# Refining a minibinder against a bacterial muramidase, one mutant at a time

The surface at issue belongs to a muramidase from Pseudomonadota, one of the enzymes that cut the peptidoglycan of bacterial cell walls. The sequence shown may be a single domain of it. The binder is a 74-residue minibinder built largely of strands, and it covers a patch of helices and loops. Every structure and every outcome below was predicted by a structure prediction model; nothing was measured in an assay, and whether any of these designs really binds is unknown.

Target sequence: MPFVADLPPLEQERVTCSIAAAVKYEIPANIVLAVAEKEGGKPGQWVRNRNGTHDVGPMQFNTAYLQELERYGIQASDVAATGCYPFDLAAWRLRQHIMNDQGDLWTRAANYHSRTPEYNVVYRADLMRKATKWASWLDNRLNPHEVVIEKTATTPITIESTQDHAYIPRQLVKREM

Starting design: MTVRARKLTLDGKTYVMVSADNVVLVAQAEDDEDKNEYRLRLYQGDRLRIFIVSATEHDDGTLTLEIIGEDDDD

Modelled complex:
């Protein structure tokens, strides 16, 4: 029985897909879980915004953003679908902010929603609260391991975004998915 | 500093979860049949660091991780 079996089926998919996406894009799992919970969408869901755009699917992607992605073959139907793809795309987008934006980790993660300080601060506060909850949830379901990590006092290497920060999730299809 | 870790299997691949400072990272394990070594990507401040860790699996399913190197190409 997987460690999510006590969750409703839609939440099982959200949790499983969020963890898989966090692993793939090498970003914190509890942050992806928090974003997925905060967006709170469902497959097939379209929510109209005041400006005429819509938020689509489990991760509530805005249609204006999706229009920017059409050149890569990504369509609203892809992010409206069941399965992990909406979470994969969201984690890819979240990684771009985490790796490239300015500010602390939580501000950079909240740029997923908005870089406008007024909106970022509100999203950030809720994100931190949800991520704290998810960190505790994960800890309670996993056997702790004691990790022998020597403090790495070496100066940080100059780490550029990896060369595939331009990576677009559509390329997952090329792997004979 | 003590870092919690657990081995996970998703879709036939092995992963290690590490928790610190209200951040839970999950790293894909490189499957070397002769060694339990993993690349562990961790945030340290504003930087992503990559550590090569050796893992010892215990009978209760827990892991002990030891840093044996650092990769600098990210």
């Amino acid at each position: 029985m997987p460690f999510v079996a006590d969750l409703p089926p839609l939440e099982q998919e959200r949790v499983t897909c969020s963890i898989a996406a966090a692993v793939k894009y090498e970003i914190p799992a509890n942050i992806v879980l928090a974003v997925a919970e905060k967006e709170g969408g469902k497959p097939g869901q379209w929510v109209r915004n005041r400006n005429g755009t819509h938020d689509v699917g489990p991760m509530q992607f805005n249609t204006a953003y999706l229009q920017e992605l059409e050149r890569y073959g990504i369509q609203a139907s892809d992010v409206a679908a069941t399965g992990c793809y909406p979470f994969d795309l969201a984690a890819w987008r979240l990684r771009q902010h985490i790796m490239n934006d300015q500010g602390d980790l939580w501000t950079r993660a909240a740029n997923y929603h908005s870089r406008t300080p007024e909106y970022n601060v509100v999203y950030r506060a809720d994100l931190m609260r949800k991520a704290t909850k998810w960190a505790s949830w994960l800890d309670n379901r996993l056997n702790p391991h004691e990790v022998v990590i020597e403090k790495t006092a070496t100066t940080p290497i100059t780490i550029e975004s990896t060369q595939d920060h331009a990576y677009i999730p559509r390329q997952l299809v090329k792997r004979e998915m | 500093m003590t870092v919690r870790a657990r081995k996970l299997t998703l879709d036939g691949k092995t992963y290690v979860m590490v928790s610190a400072d209200n951040v839970v990272l999950v790293a894909q394990a490189e499957d070397d049949e002769d060694k339990n070594e993993y690349r562990l990507r961790l945030y340290q401040g504003d930087r992503l660091r990559i550590f090569i860790v050796s893992a010892t699996e215990h009978d209760d399913g827990t892991l002990t991780l030891e840093i044996i190197g650092e990769d600098d190409d990210d």

At the center of the starting interface was the binder's strand 3. Val24 paired backbone to backbone with the target's Ala29 and packed on the target's Asn30, Ala135 and Leu138. Its neighbors Val23 and Leu25 packed on the target's Pro28. To one side, the binder's Tyr15 and Val26 met the target's Val23, while Arg6 and Met17 met its Leu142. To the other, the binder's Arg41 formed a salt bridge with the target's Glu26, though the like-charged Arg95 lay close by.

Each mutant below was built on the best design so far and compared with it.

## 1. p.Asn22Leu/p.Asp71Asn

On the matter of p.Asn22Leu/p.Asp71Asn, binding was predicted to suffer, by a plain margin. Asn22 sits in the loop before strand 3. Its backbone hydrogen bonded to the target's Asn30, and it also hydrogen bonded to and packed on the target's Thr132. Asp71, on strand 7, had no steady contact. The model could not place this mutant reliably, so its new contacts cannot be read. One likely factor is that leucine, being nonpolar, cannot replace asparagine's hydrogen bond to Thr132. The starting design remained the best so far.

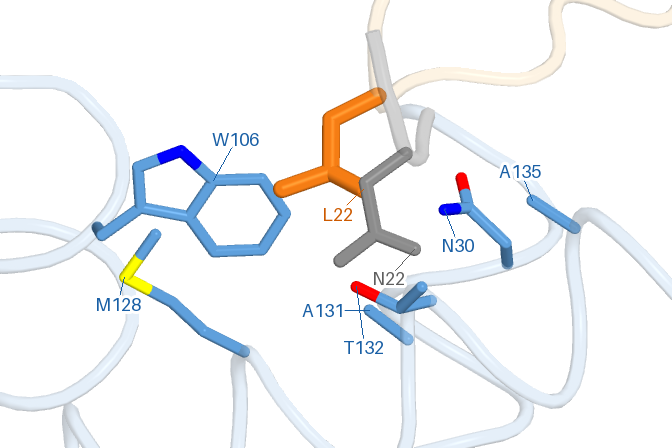
Close-up of p.Asn22Leu, with the old side chain in gray, the new one in orange and target residues, including Asn30, Trp106 and Thr132, in blue. Each close-up shows one of several predicted models, with close polar atoms joined by dashes; a bond that most other predictions lack is treated as absent in the text.

## 2. p.Tyr43Lys/p.Gly45Pro

Our model suggested that p.Tyr43Lys/p.Gly45Pro enhances recognition of the target, by a plain margin. On strand 5, Tyr43 had used its side chain to hydrogen bond to the backbone of the target's Glu26, and had packed on Pro28, Ile98 and Met99. Gly45, in the loop that follows, had only grazed the target's Arg108. In the mutant, Lys43 lay against the target's Glu26 and Met99, near the like-charged Arg95, and Pro45 packed on Pro28 and Leu105. Proline probably helped by offering a nonpolar surface that glycine lacks, but the whole pose changed and the two substitutions were not separated. Both were carried forward.

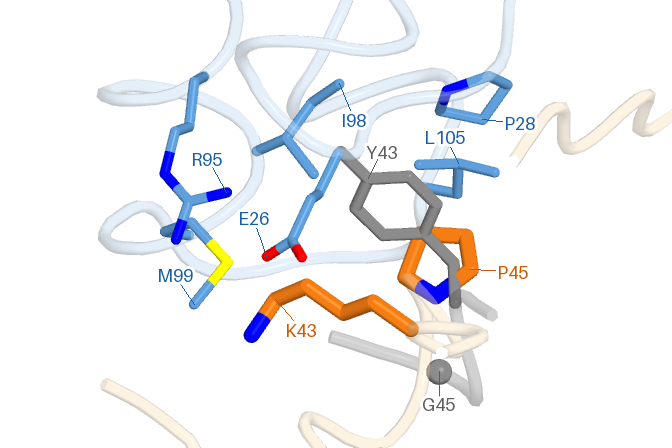
Close-up of p.Tyr43Lys/p.Gly45Pro, with the old binder laid onto the new pose and target residues including Glu26, Pro28, Met99 and Leu105.

## 3. p.Ala5Leu/p.Val24Met

For the binder carrying p.Ala5Leu/p.Val24Met, the association with the target was predicted to be strongly disfavored relative to the best design so far. Ala5, on strand 1, had no steady contact. Val24 was the central residue of strand 3, paired with the target's Ala29 and packed on Asn30, Ala135 and Leu138. No trustworthy pose emerged for the mutant. Methionine is larger than valine and may not have fitted there, but Leu5 changed alongside it and the cause remains open. Neither substitution was kept.

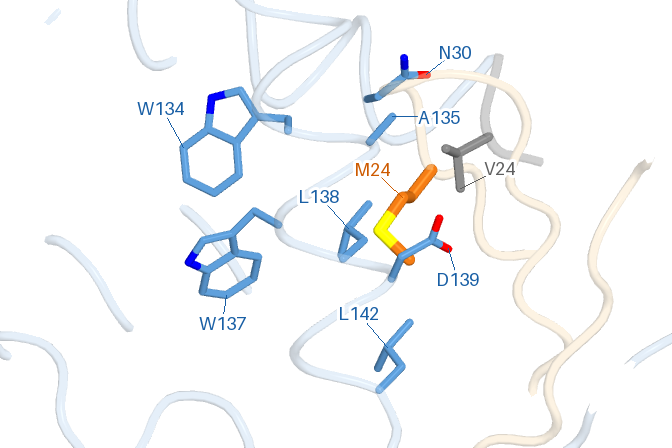
Close-up of p.Val24Met, with the variant laid onto the earlier design's pose and target residues including Asn30, Ala135 and Leu138.

## 4. p.Arg6Lys/p.Asp46Gln

On the matter of p.Arg6Lys/p.Asp46Gln, binding was predicted to improve by a large margin. Arg6, on strand 1, had merely packed on the target's Leu142. Lys6 formed a salt bridge with the target's Asp139, hydrogen bonded through its side chain to the backbone of Asp139 and Leu142, and packed on Leu142 and Pro144. In the loop after strand 5, Asp46 gave up a salt bridge with the target's Arg108; Gln46 packed on Leu105 instead, its backbone hydrogen bonding to Arg108. Lysine's positive charge suits Asp139, but arginine carries the same charge, so the altered pose probably mattered too. Both substitutions were carried forward.

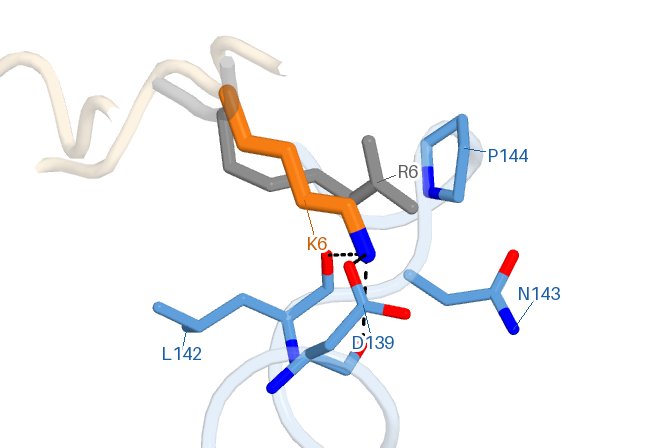
Close-up of p.Arg6Lys, with the old binder laid onto the new pose and the target's Asp139, Leu142, Asn143 and Pro144.

## 5. p.Lys13Ile/p.Asp60Tyr

Our model suggested that p.Lys13Ile/p.Asp60Tyr severely hinders recognition of the target. Both residues had been marginal: Lys13, on strand 2, brushed the target's Ile159, and Asp60, in a loop, brushed its Pro144. The model settled on no dependable pose for the mutant, and contacts this small do not explain so large a predicted loss. The best design so far was unchanged.

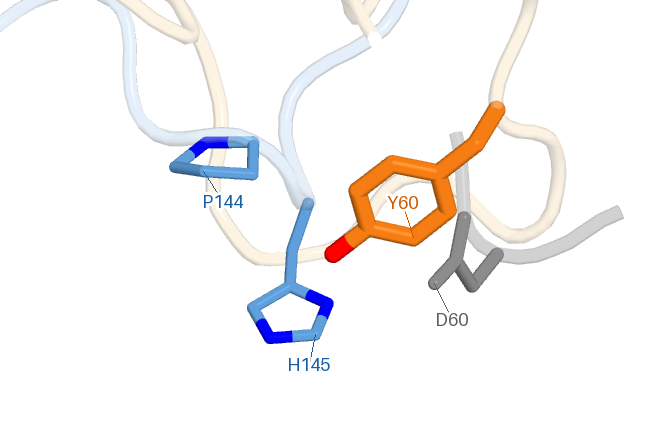
Close-up of p.Asp60Tyr, with the variant laid onto the earlier design's pose and the target's Pro144 and His145.

## 6. p.Thr9Ile/p.Val26Ile/p.Arg39Ser

For the binder carrying p.Thr9Ile/p.Val26Ile/p.Arg39Ser, the association with the target was predicted to be plainly favored over the best design so far. On strand 3, Val26 had packed on the target's Val23; Ile26 reached both Val23 and Ala29. Thr9, on strand 1, had grazed the target's Val147, Val148 and Ile149, and Ile9 kept no steady contact. Position 39, on strand 5, touched nothing steadily before or after. As the pose shifted, the binder's Asp74 gained a salt bridge with the target's Arg95, although it also lay near the like-charged Glu26. The larger nonpolar side chain at position 26 may have contributed, but credit cannot be divided. All three substitutions were carried forward.

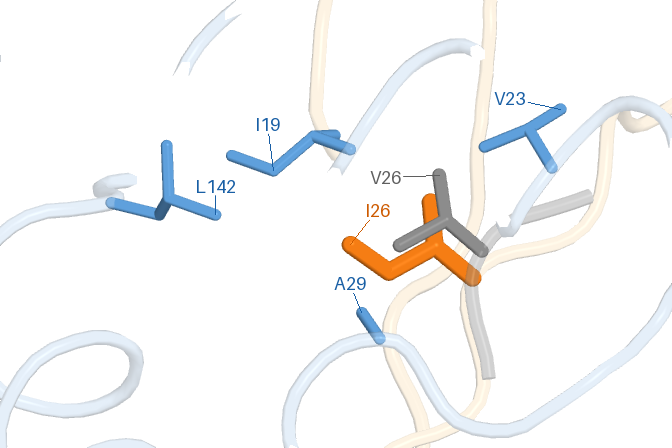
Close-up of p.Val26Ile, with the target's Ile19, Val23, Ala29 and Leu142.

## 7. p.Thr62Ser/p.Asp73Phe

On the matter of p.Thr62Ser/p.Asp73Phe, binding was predicted to improve by a plain margin. Neither original residue had a steady contact. Ser62, on strand 7, packed on the target's His145, and Phe73, near the binder's end, packed on Met99. The pose also shifted: the binder's Met1 and Val3 now paired backbone to backbone with the target's Ile149 and Val147. In exchange, Lys6 lost its hydrogen bond to the backbone of Asp139, and Arg41 its salt bridge with Glu26. Phenylalanine, being nonpolar, probably suits Met99 better than charged aspartate did. Both substitutions were carried forward.

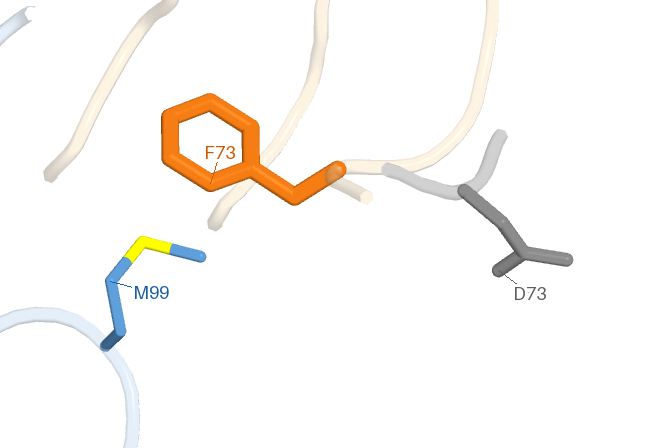
Close-up of p.Asp73Phe, with the old binder laid onto the new pose and the target's Met99.

## 8. p.Val3Leu/p.Val23Ile

Our model suggested that p.Val3Leu/p.Val23Ile severely hinders recognition of the target. Ile23, at the start of strand 3, kept valine's contact with the target's Pro28 and added Leu105 and Trp106. Leu3, on strand 1, lost the backbone pairing with the target's Val147. Met1 also lost its pairing and packing with Ile149, while Lys6 regained its salt bridge with Asp139. All the side chains exchanged were nonpolar, so the lost backbone bonds are a likelier explanation than any change in polarity. Neither substitution was kept.

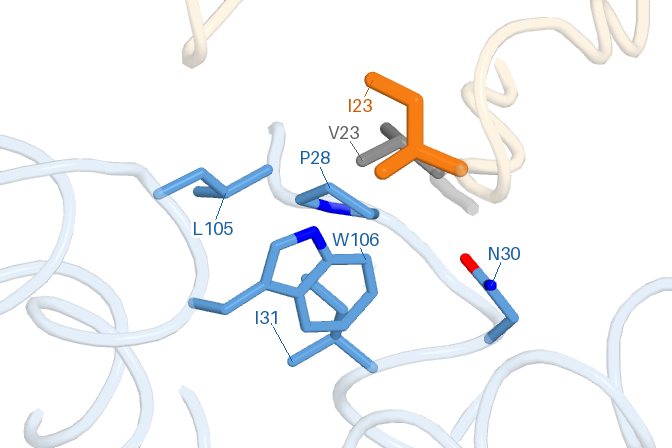
Close-up of p.Val23Ile, with the old binder laid onto the new pose and target residues including Pro28, Leu105 and Trp106.

## 9. p.Lys13Glu/p.Leu25Tyr

For the binder carrying p.Lys13Glu/p.Leu25Tyr, the association with the target was predicted to be strongly disfavored relative to the best design so far. Position 13 had no steady contact in either form. On strand 3, Leu25 had packed on the target's Pro28, and Tyr25 packed on both Ile27 and Pro28. Elsewhere, Ser62 lost the target's His145, and Glu66 lost a hydrogen bond to Thr152. Tyrosine is bulkier and more polar than leucine, which may have disturbed the strand, but the contacts do not fully account for the drop. The best design so far stood.

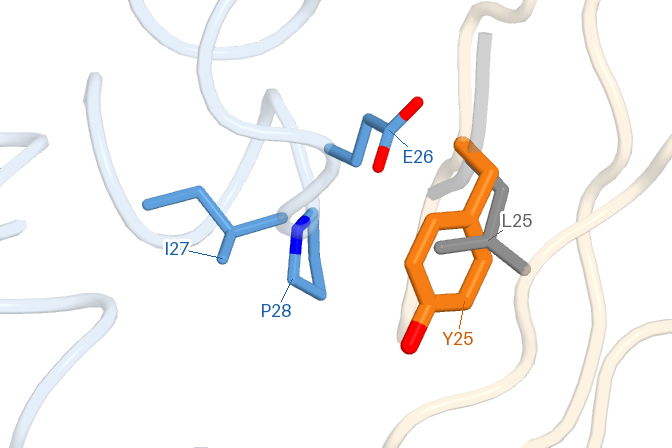
Close-up of p.Leu25Tyr, with the old binder laid onto the new pose and the target's Glu26, Ile27 and Pro28.

## 10. p.Ser19Asn/p.Asn22Gly

On the matter of p.Ser19Asn/p.Asn22Gly, binding was predicted to suffer by a large margin. Asn19, on strand 2, gained a hydrogen bond to the target's Asp139 where serine had no steady contact. Gly22 kept the backbone hydrogen bond to the target's Asn30 but lost the hydrogen bond to Thr132 and the packing on Thr132 and Trp106. The shifted pose also cost Val3 its pairing with the target's Val147. Glycine has no side chain with which to replace asparagine's contacts, which probably weighed against this mutant. It was not carried forward.

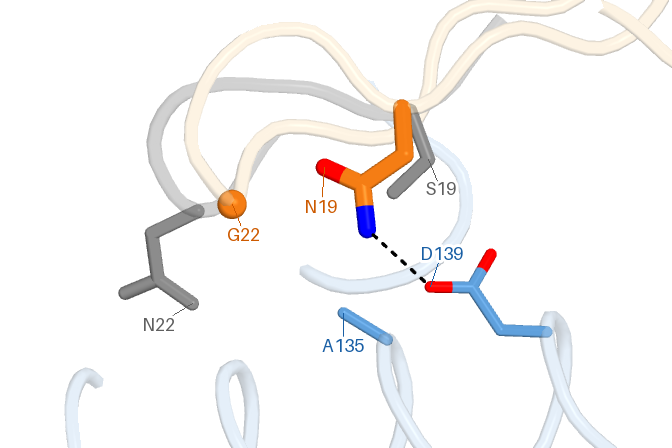
Close-up of p.Ser19Asn/p.Asn22Gly, with the old binder laid onto the new pose and the target's Ala135 and Asp139.

## 11. p.Asp21Asn/p.Asn22Gly

Our model suggested that p.Asp21Asn/p.Asn22Gly severely hinders recognition of the target. Position 21, in the same loop, had no steady contact before or after. Gly22 again kept only the backbone hydrogen bond to the target's Asn30, losing Thr132 and Trp106. Met1 lost its contacts with the target's Ile149, and Leu48 its packing on Met99. With a different partner this time, the missing asparagine side chain is a plausible shared cause, though still not an isolated one. The best design so far was retained.

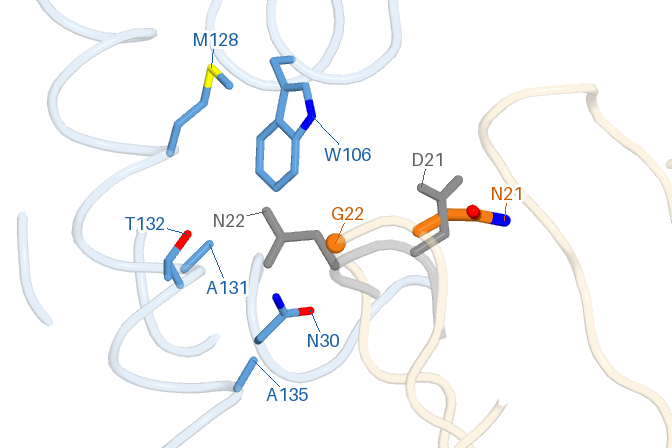
Close-up of p.Asp21Asn/p.Asn22Gly, with target residues including Asn30, Trp106 and Thr132.

## 12. p.Val23Ile/p.Phe51Leu

For the binder carrying p.Val23Ile/p.Phe51Leu, the association with the target was predicted to be on par with the best design so far. Ile23 packed on the target's Pro28, Leu105 and Trp106, where valine had met only Pro28. Position 51, on strand 6, had no steady contact in either form. Gln46 lost its backbone hydrogen bond to the target's Arg108, and Glu70 its salt bridge with Lys151. The added nonpolar contacts may have been offset by these polar losses. Without a predicted gain, the mutant was not carried forward.

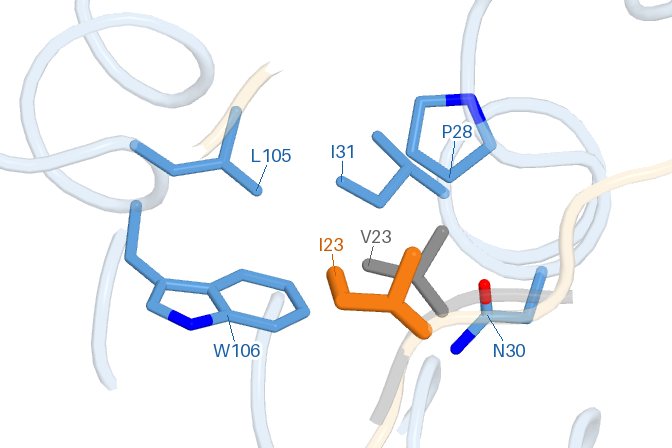
Close-up of p.Val23Ile, with target residues including Pro28, Leu105 and Trp106.

## 13. p.Leu65Asp/p.Glu66His

On the matter of p.Leu65Asp/p.Glu66His, binding was predicted to suffer by a large margin. Both residues lie on strand 7. Leu65 had packed on the target's Val147 and Ile149, and Glu66 had hydrogen bonded to and packed on Thr152. Neither replacement held a steady contact, and the pose was a different one. Charged aspartate is a poor match for two nonpolar target residues, which may explain part of the loss. Neither substitution was kept.

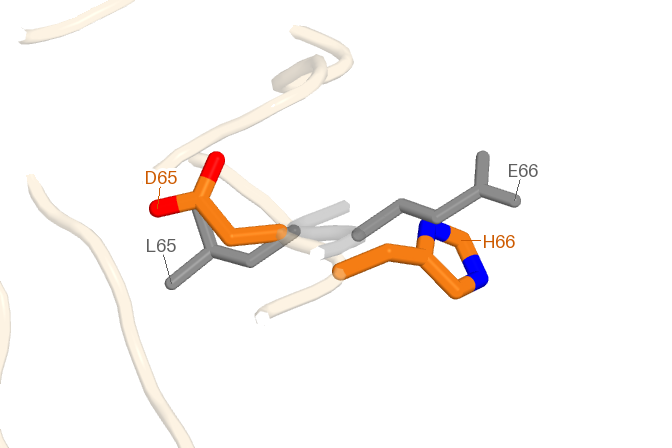
Close-up of p.Leu65Asp/p.Glu66His, with the old binder laid onto the new pose and no target residue close enough to be drawn.

## 14. p.Pro45Glu/p.Leu65Asn

Our model suggested that p.Pro45Glu/p.Leu65Asn severely hinders recognition of the target. Pro45 had packed on the target's Pro28 and Leu105, with its backbone hydrogen bonding to Arg108; Glu45 kept none of this. Asn65 still packed on the target's Ile149 but lost Val147. Met1 lost its contacts with Ile149 as well, although Lys6 regained its salt bridge with Asp139. Both replacements put polar side chains where nonpolar ones had met nonpolar residues, a likely handicap. The best design so far stood.

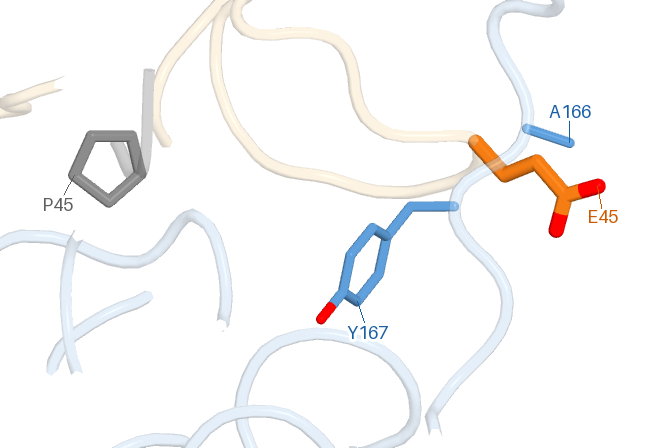
Close-up of p.Pro45Glu, with the old binder laid onto the new pose and the target's Ala166 and Tyr167.

## 15. p.Arg4Leu/p.Ile67His

For the binder carrying p.Arg4Leu/p.Ile67His, the association with the target was predicted to be strongly disfavored relative to the best design so far. On strand 1, Arg4 had formed a salt bridge with the target's Asp139 and hydrogen bonded through its side chain to the backbone of Pro144; Leu4 only grazed Asp139. On strand 7, Ile67 had packed on the target's Ile149 and Lys151 and paired its backbone with Glu150 and Thr152; His67 had no steady contact. Uncharged leucine cannot form arginine's salt bridge, a probable part of the loss. Neither substitution was kept.

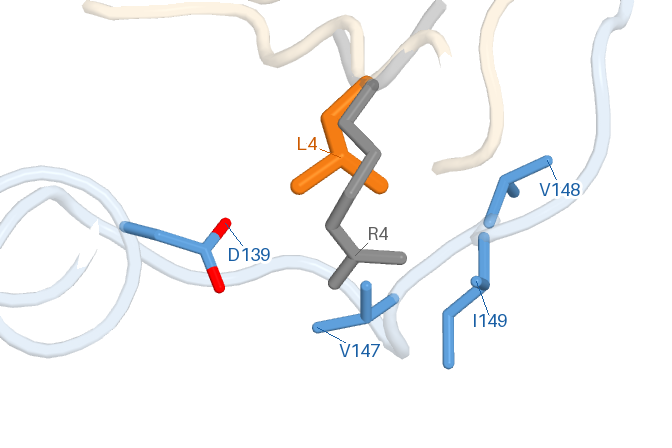
Close-up of p.Arg4Leu, with the old binder laid onto the new pose and the target's Asp139, Val147, Val148 and Ile149.

## 16. p.Leu65Lys/p.Glu66Arg

On the matter of p.Leu65Lys/p.Glu66Arg, binding was predicted to suffer by a large margin. The contacts of Leu65 with the target's Val147 and Ile149 disappeared, as did those of Glu66 with Thr152, and the binder adopted a different pose. A charged lysine probably suits the nonpolar pair no better than aspartate did, but position 66 changed at the same time. The mutant was set aside.

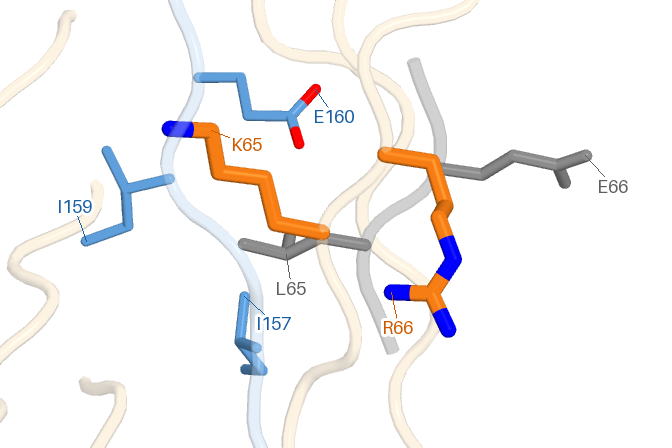
Close-up of p.Leu65Lys/p.Glu66Arg, with the old binder laid onto the new pose and the target's Ile157, Ile159 and Glu160.

## 17. p.Val23Ile/p.Glu33Pro/p.Ile67Val

Our model suggested that p.Val23Ile/p.Glu33Pro/p.Ile67Val severely hinders recognition of the target. Ile23 packed on the target's Pro28 and Trp106. Position 33, in a loop, had no steady contact before or after. Val67 lost Ile67's packing and backbone pairing, only grazing the target's Thr155 and Pro156, and Met1 lost Ile149. Because p.Val23Ile was predicted to be tolerated beside p.Phe51Leu, the trouble more likely lay with the other two substitutions, which cannot be told apart. The mutant was not carried forward.

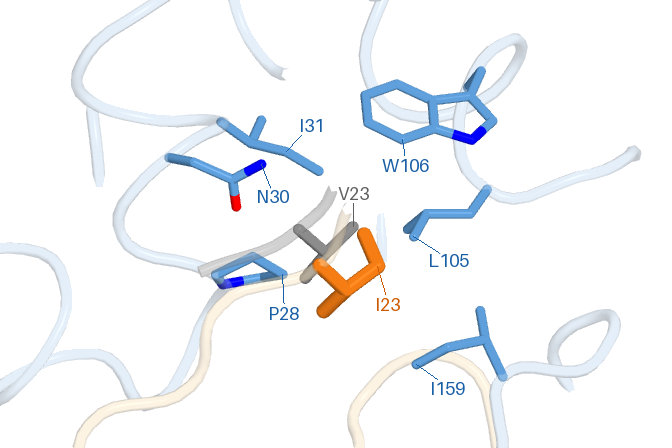
Close-up of p.Val23Ile, with target residues including Pro28, Leu105, Trp106 and Ile159.

## The best design overall

The best design overall was the p.Thr62Ser/p.Asp73Phe mutant, which also carried the substitutions kept before it. It was predicted to bind far better than the starting design.

Best design: MTVRAKKLILDGKTYVMVSADNVVLIAQAEDDEDKNEYSLRLKQPQRLRIFIVSATEHDDGSLTLEIIGEDDFD

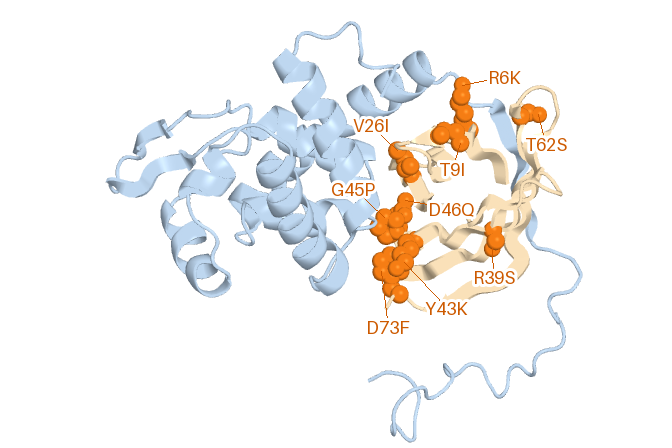
The whole final complex, with the target in pale blue, the binder in pale orange and the side chains that differ from the start as orange spheres.

## What this target wants from a binder

The predictions favor a binder that grips two neighboring regions. The first is the helical patch around the target's Ala29, Asn30 and Thr132. Here they favor valine at position 24 and asparagine at 22; leucine and glycine at 22 both fared worse, though always with a partner substitution. Nonpolar side chains suit positions 23, 25 and 26, where they meet the target's Pro28, Val23 and Ala29. Isoleucine at 23 looks tolerable but brought no predicted gain.

The second region is the target strand from His145 to Lys151, which the binder's strands 1 and 7 both pair with. Position 65 appears to need a nonpolar residue: aspartate, asparagine and lysine were all predicted to be much worse. Position 67 seems to favor isoleucine, since even valine lost its contacts, though other changes came with it. Glutamate at 66 fits Thr152, but it was never tested apart from 65.

Around these regions, a positive charge at position 4 suits the target's Asp139, and lysine at 43 suits Glu26. Proline at 45 and phenylalanine at 73 offer nonpolar surface to Pro28, Leu105 and Met99. Lysine at 6 arrived with a large predicted gain, yet its salt bridge with Asp139 returned in several mutants that did badly, so that one contact is no guarantee of success.

What the predictions advise against is placing charged or polar side chains against the target's Val147 and Ile149, removing the side chain at position 22, and disturbing the backbone pairing of the outer strands. Residues without steady contacts also deserve caution: substitutions there sometimes accompanied large predicted losses that the contacts could not explain.